Designing a minibinder for a HicB-like antitoxin

The surface this binder covers combines a helical face, where hydrophobic side chains lie among acidic ones, with neighbouring strands and loops and the target's C-terminal tail. The target is the HicB-like antitoxin of toxin-antitoxin system domain-containing protein from Oscillospiraceae, or possibly one domain of it.

Target sequence: MKLVYPVIFTEDPAGGYMAYVPDLEINTQGEDLAEAIAMARDAMGLVGIDMEDDGKPFPAPSQHVDCPTGGIVSLVDVDLVAYRSS

The starting binder has 71 residues and meets this surface with two helices and adjoining loops: DEEASKELKRMVRYFRRVIRRRKKRSKSRREKMFKFLLFRLKKLSKKDLSKEEKEEIKEMIKIVEELLKEQ

Backbone model:
Amino acid sequence: MKLVYPVIFTEDPAGGYMAYVPDLEINTQGEDLAEAIAMARDAMGLVGIDMEDDGKPFPAPSQHVDCPTGGIVSLVDVDLVAYRSS
Amino acid sequence: DEEASKELKRMVRYFRRVIRRRKKRSKSRREKMFKFLLFRLKKLSKKDLSKEEKEEIKEMIKIVEELLKEQ
């Protein structure tokens, strides 16, 4: 099972990035954009496995995501089969 | 449960990355991140895990609750 969701990345003035996945209500962070992407993917894996085990349907990815000024929106994917093996 | 134990190992790895790399940031952004983490830890604690594994989760929950209380 492969999940793909939009993720909103916002820079913190004190340094680093916050990452928010609205469809899964994930809030996480990284010291830079690369780490924030990795942390978002990891959290999507944790949430995705739990939803899969609970038999819950996955929400459809949002098509309209409000991005704060200066923020970045990017699609992030996770392969749940591979994630279960990690 | 074997799957629950594997999920705990992944959560511990994620938890360590969150806690180790936490920096002072806006209160609202840190709060949202810690509330997400707290929710996931509490949900995991209800699964079929050993007494020792549940105690490990309880300790992680305590740490996050203290961090939320600080800011």

All structures here are computer models, and every effect on binding is predicted from them, not measured. Each design is made from the best so far, the incumbent, and compared with it. Residues belong to the binder unless identified as the target's.

The first design is E7K+R25A. E7, in helix 1, sits near the like charges of target D50 and D53, while R25, in the loop between the helices, lies against target D12 and hydrogen-bonds to target Q29. The design scores above the start and becomes the incumbent. K7 forms salt bridges with target D50 and D53 and rests on I49. A25 only grazes the target, and the backbone of R21 gains a hydrogen bond to target Q29. Relieving repulsion is an appealing explanation, but the two changes share the credit.

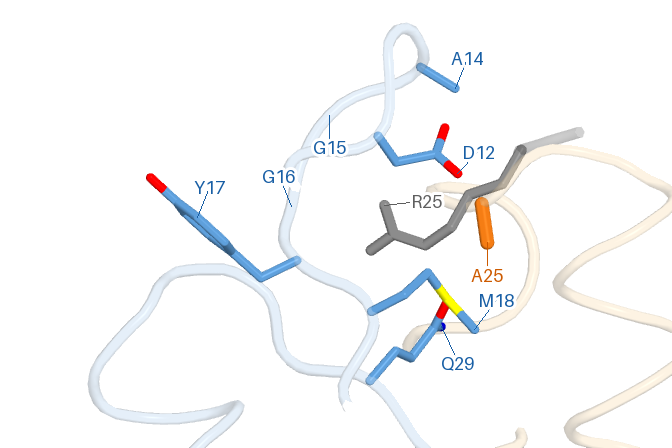
R25A is shown near target D12, M18 and Q29, with the old side chain gray, the new one orange and the target's residues blue. Dashes in these pictures mark polar contacts in a single prediction; some don't hold up in repeat predictions, and the text doesn't count them.

R10K changes a helix 1 arginine that touches target I49 and hydrogen-bonds to the backbone of target Y83 and R84. The predicted effect is positive, and K10 is carried forward. Lysine gives up target I49 but keeps the backbone bonds and adds a hydrogen bond to target S86. Its compact amino group may fit among the tail's oxygens better than a broad guanidinium.

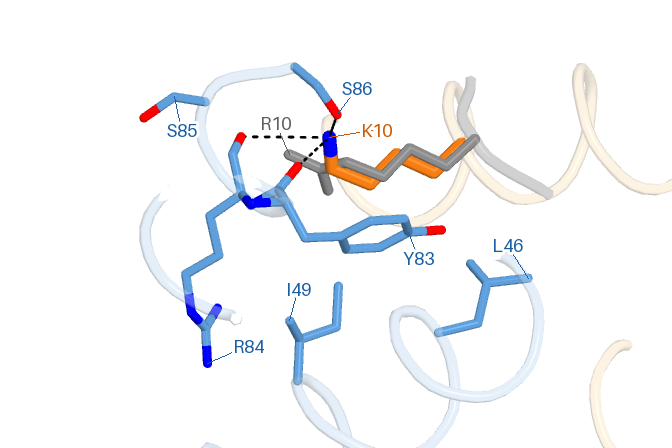
R10K is shown with target I49, Y83, R84 and S86.

In M11E+R13K+R29M+K43I, the old M11 and R13 make only glancing contact from helix 1. In helix 2, R29 binds the backbone of target E11 and pairs with target D12, and K43 pairs with target D50 and D54. The result is a large predicted loss, so the incumbent stays. E11 lies against hydrophobic target L46, K13 has no steady partner, M29 keeps only target M18, and I43 hardly reaches target D50. Lost polar bonds and a charge beside leucine could all contribute.

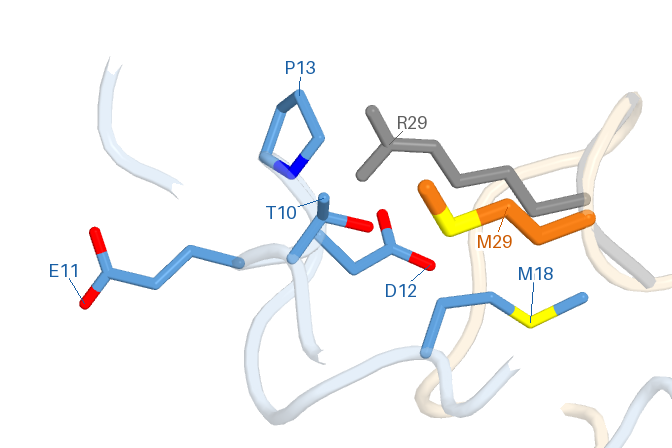
R29M is shown with target E11, D12 and M18.

R29N changes that same arginine, with its links to target E11, D12 and M18, on its own. This design scores above the incumbent and replaces it. N29 hydrogen-bonds to target D12 and still touches M18. Elsewhere R21 loses its bonds to target Q29 and E31, and M33 leaves target T28, so the gain does not come from added contacts. A short polar group may serve target D12 with less cost in flexibility than arginine, while offering a bond that methionine cannot.

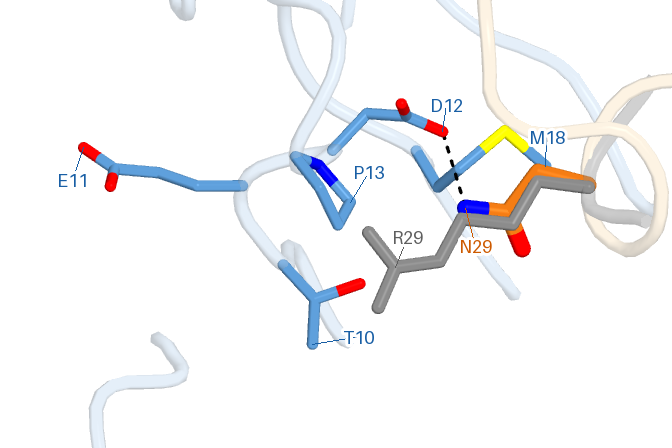
R29N is shown beside target D12 and M18.

Next comes F36Y+K47R. F36, in helix 2, nestles among target I26, A43 and V47, and K47, in the following loop, pairs with target D50 and D54. The design scores far below the incumbent and is dropped. Y36 retains only target V47, and R47 loses the salt bridges. The hydrophobic hollow probably accommodates a hydroxyl poorly, though the ring change is not isolated.

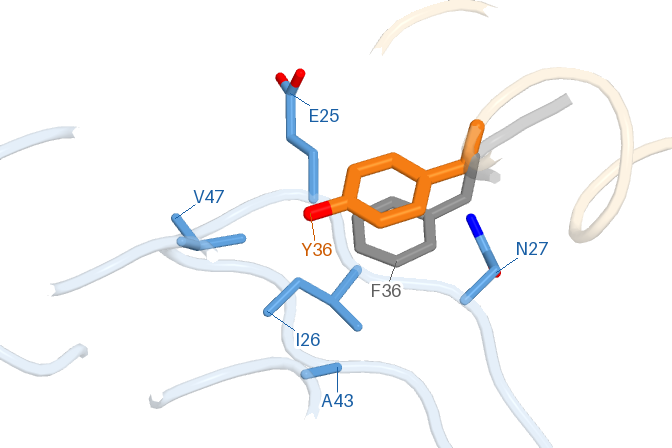
F36Y is shown among target I26, A43 and V47.

K32L replaces a helix 2 lysine that leans on target N27. The predicted effect is strongly negative, and lysine stays. The variant cannot be placed reliably on the target, so there are no new contacts to interpret, and the modest original contact does not explain so large a drop.

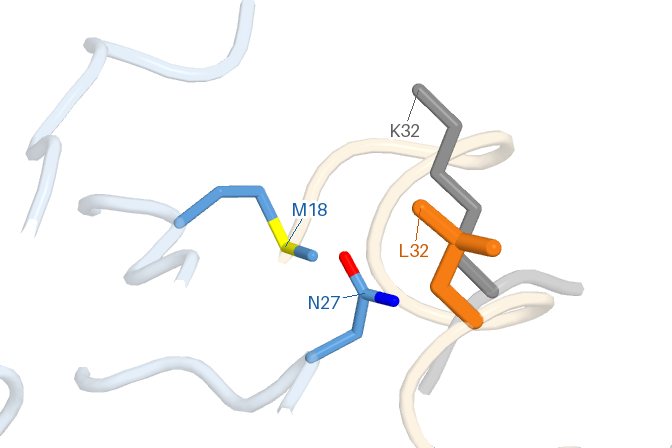
K32L, overlaid on the earlier design's pose, is shown with target M18 and N27.

K10M+K23T+A25N+S26K alters helix 1 and the central loop. K10 hydrogen-bonds to the target's tail, K23 has no steady contact, A25 is marginal, and S26 binds target D12 through both backbone and side chain. A large predicted loss follows, and none of these changes is kept. M10 lies against target I49, Y83 and R84 without hydrogen bonds, T23 and N25 offer little, and K26 loses hold of target D12. Removing the polar anchors at 10 and 26 is the likeliest cause, with their shares unknown.

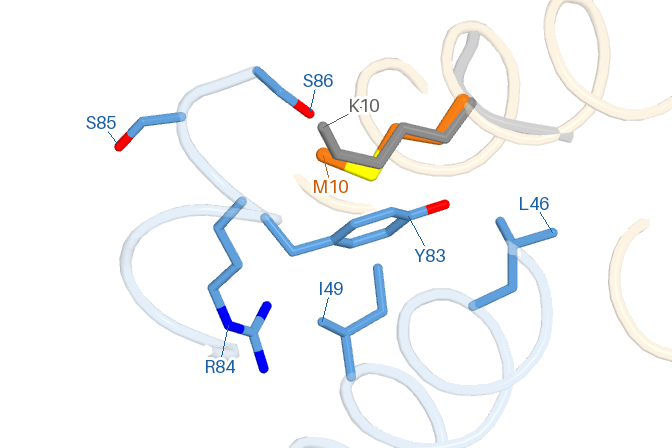
K10M is shown with target I49, Y83, R84 and S86.

S26T adds a methyl group to the serine that binds target D12. The design scores level with the incumbent, which stays. T26 preserves the hydrogen bonds and adds contact with target D12 and P13, while R21 regains its salt bridge to target E31. Keeping the hydroxyl seems sufficient, and the extra contact brings no evident benefit.

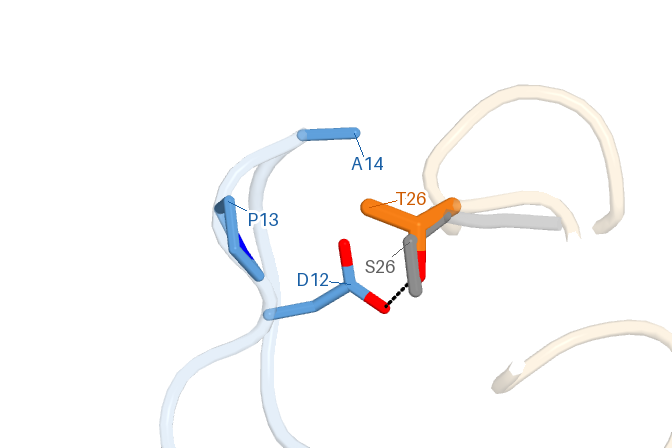
S26T is shown with target D12, P13 and A14.

Y14F+R17E+K35S+K47L reaches across both helices. In helix 1, Y14 hydrogen-bonds to target T28 and lies over M39, D42, A43 and L46, and R17 pairs with target D42. K35 has no steady partner, and K47 pairs with target D50 and D54. The predicted effect is neutral, and the incumbent holds. F14 covers the same patch, E17 sits near the like charge of target E35, and S35 and L47 make no lasting contact. K43 also loses its bridge to target D50. New contacts from R21, K24 and M33 to target Q29, G16 and M18 may compensate, or the lost bonds may be worth little. This tolerance at 47 strengthens the suspicion against F36Y.

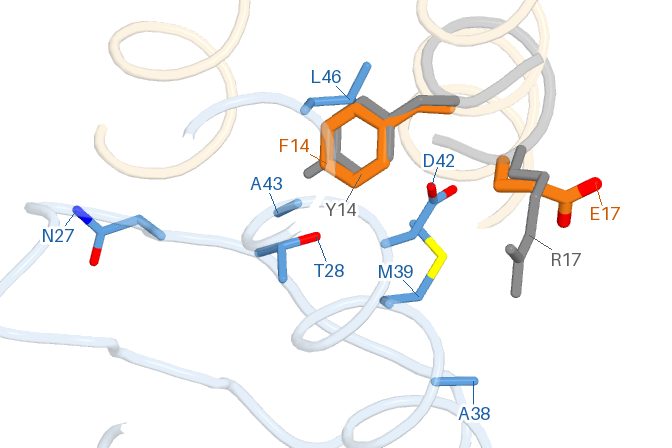
Y14F and R17E are shown with target T28, M39, D42 and L46.

K23R changes a residue late in helix 1 that has no steady target contact. There is no clear predicted gain or loss, and it is not adopted. R23 just brushes target E31, and F36 picks up target N27. Position 23 appears too peripheral for this swap to matter.

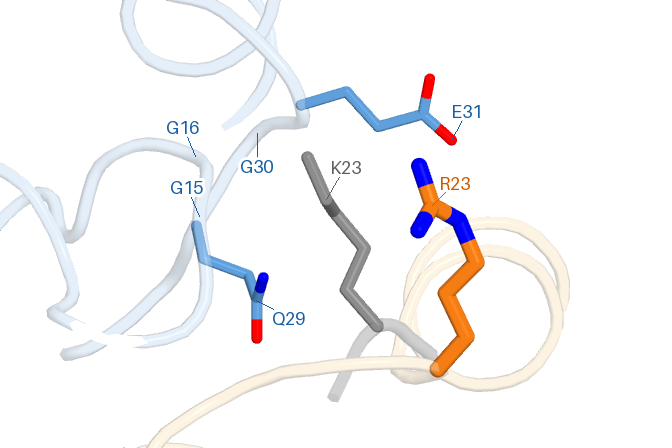
K23R is shown near target Q29 and E31.

K7E+K24Q restores the original glutamate in place of the lysine paired with target D50 and D53, and replaces a helix 1 lysine that skims target D12 and A14. It scores about even with the incumbent, so both lysines stay. E7 still touches target I49 but again faces like charges, and Q24 remains marginal. K47 loses target D54, while M11, R21 and M33 gain contacts. Solvent may soften the repulsion, and the first design's gain cannot safely be assigned to the charge at 7.

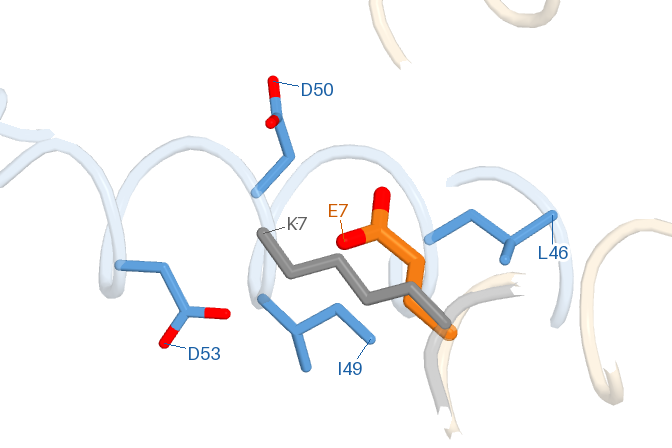
K7E is shown with target I49, D50 and D53.

In R21A+K23D+S26T+M33I, the outgoing R21 pairs with target E35 from helix 1, K23 is free, S26 binds target D12, and M33 touches target Q29 from helix 2. The design brings a predicted gain and becomes the incumbent. A21 hydrogen-bonds through its backbone to target Q29, D23 grazes target A14, and T26 holds target D12 and touches P13. I33 spreads over target M18, T28 and Q29. K24 now forms a backbone-to-backbone bond with target G16 and meets E31. A smaller residue at 21 and a branched one at 33 may seat the binder more snugly against the strands. S26T was neutral alone, and the other changes are not separated.

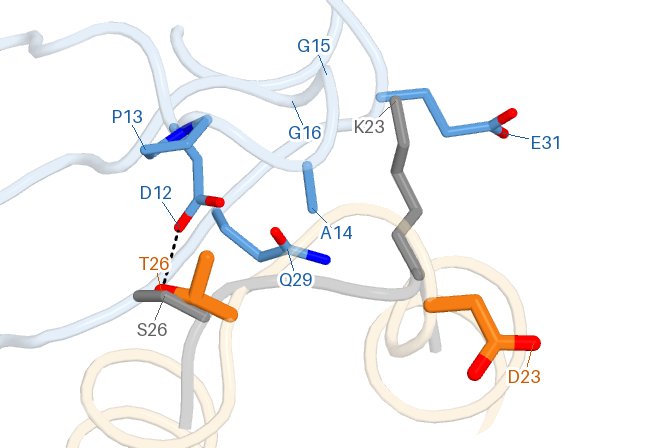
S26T and K23D are shown with target D12, P13, A14 and Q29.

K32L is now made on this incumbent, where the lysine still leans on target N27. The predicted effect is negligible, and K32 is retained. L32 makes the same contact, as a chain of carbons reasonably can. Lysine is therefore not a fixed requirement, and the earlier loss may reflect that background or uncertainty in modelling its pose.

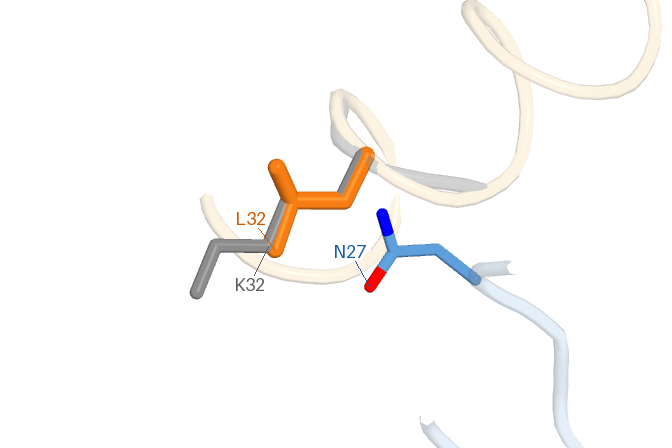
K32L is shown beside target N27.

M11L replaces the methionine at the edge of target L46. This design scores much like the incumbent and is set aside. Leucine is equally distant, so it seems to bury little extra surface. K43 and K47 lose their bridges to target D50 without a clear penalty, suggesting that those pairings are individually modest.

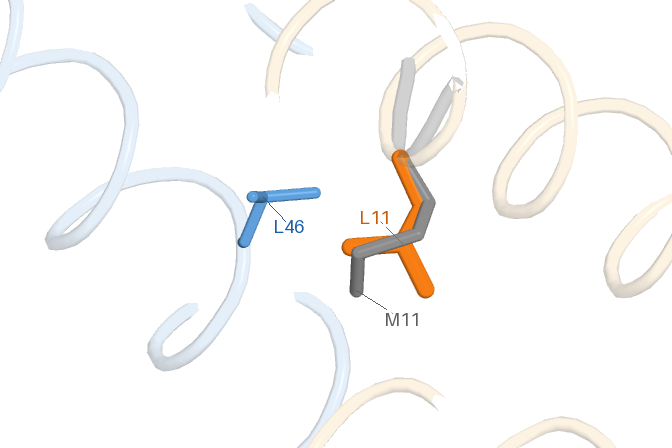
M11L is shown near target L46.

A21N+R22S+T26H+R40W changes A21, whose backbone binds target Q29; R22, which has no steady partner; T26, which grips target D12; and R40, which lies on target V47 and pairs with D50 from helix 2. The predicted effect is negative, leaving the incumbent in place. N21 and S22 both hydrogen-bond to target Q29, but H26 loses the side-chain bond to target D12, and W40 covers target V47 and D50 without a salt bridge. R17 loses target D42, and K24 loses target G16 and E31. New bonds from K6 and Y14 apparently do not offset the disturbed loop and lost charge pairs.

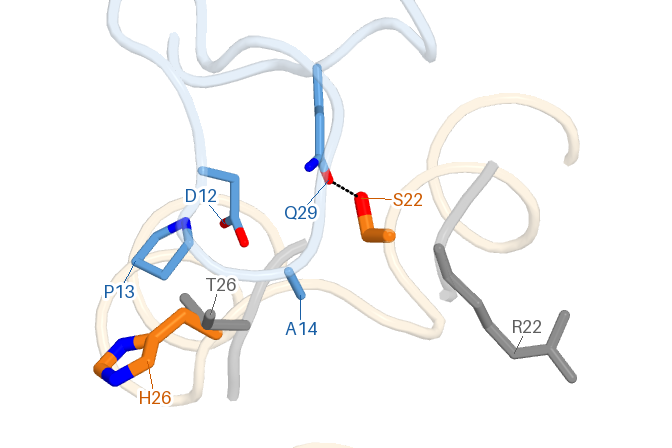
T26H and R22S are shown with target D12, P13 and Q29.

Y14F+R40L removes the hydroxyl that binds target T28 and the arginine that spans target V47 and D50. It scores far below the incumbent and is discarded. No dependable binding geometry emerges. Because F14 was tolerated in an earlier combination, suspicion falls on R40L, although background or the pairing of the changes could matter.

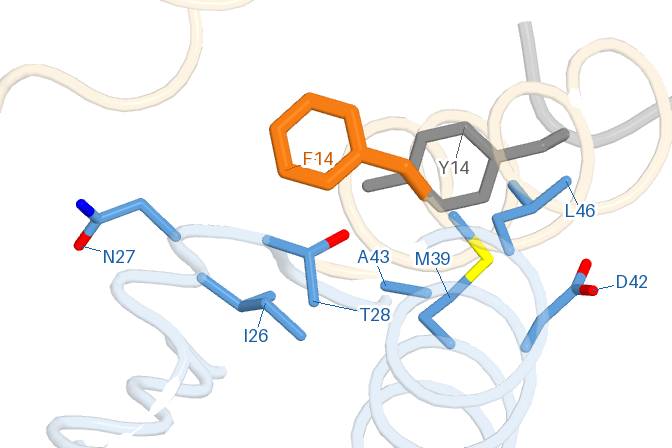
Y14F, overlaid on the earlier design's pose, is shown with target T28, M39, A43 and L46.

The best design overall carries E7K+R10K+R21A+K23D+R25A+S26T+R29N+M33I. It scores far above the start, with a confidently predicted interface.

Final sequence: DEEASKKLKKMVRYFRRVIRARDKATKSNREKIFKFLLFRLKKLSKKDLSKEEKEEIKEMIKIVEELLKEQ

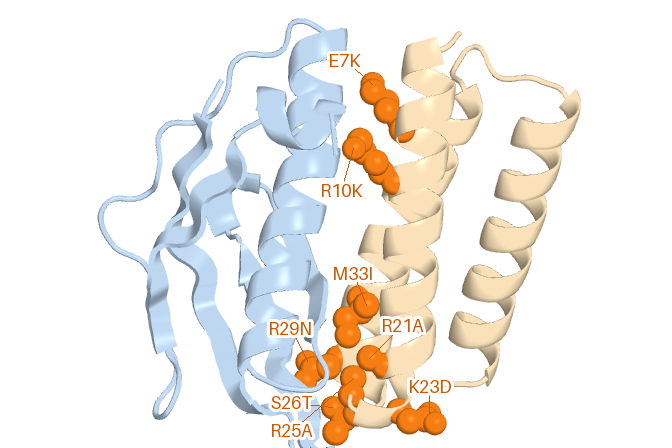
The whole final complex shows the target in pale blue and the binder in pale orange, with side chains that differ from the start as orange spheres.

The predictions favor a binder with aromatic rings on the target's helical face: tyrosine or perhaps phenylalanine at 14 over target M39, A43 and L46, and phenylalanine at 36 against target I26, A43 and V47. Around them they favor specific polar partners, with lysine at 10 for the target's tail, and serine or threonine at 26 and asparagine at 29 for target D12. Alanine at 21 and 25 and isoleucine at 33 appear to suit the strand side, though each improved a design only in company.

Along the target's acidic edge, the predictions support keeping arginine at 40 and, less firmly, lysine at 43, while positive charge at 7, 17 and 47 looks more negotiable. The changes to avoid, all inferred from combinations, are a hydroxyl on the ring at 36, bulky residues at 26, and hydrophobic replacements that remove the polar bonds at 10, 29, 40 or 43.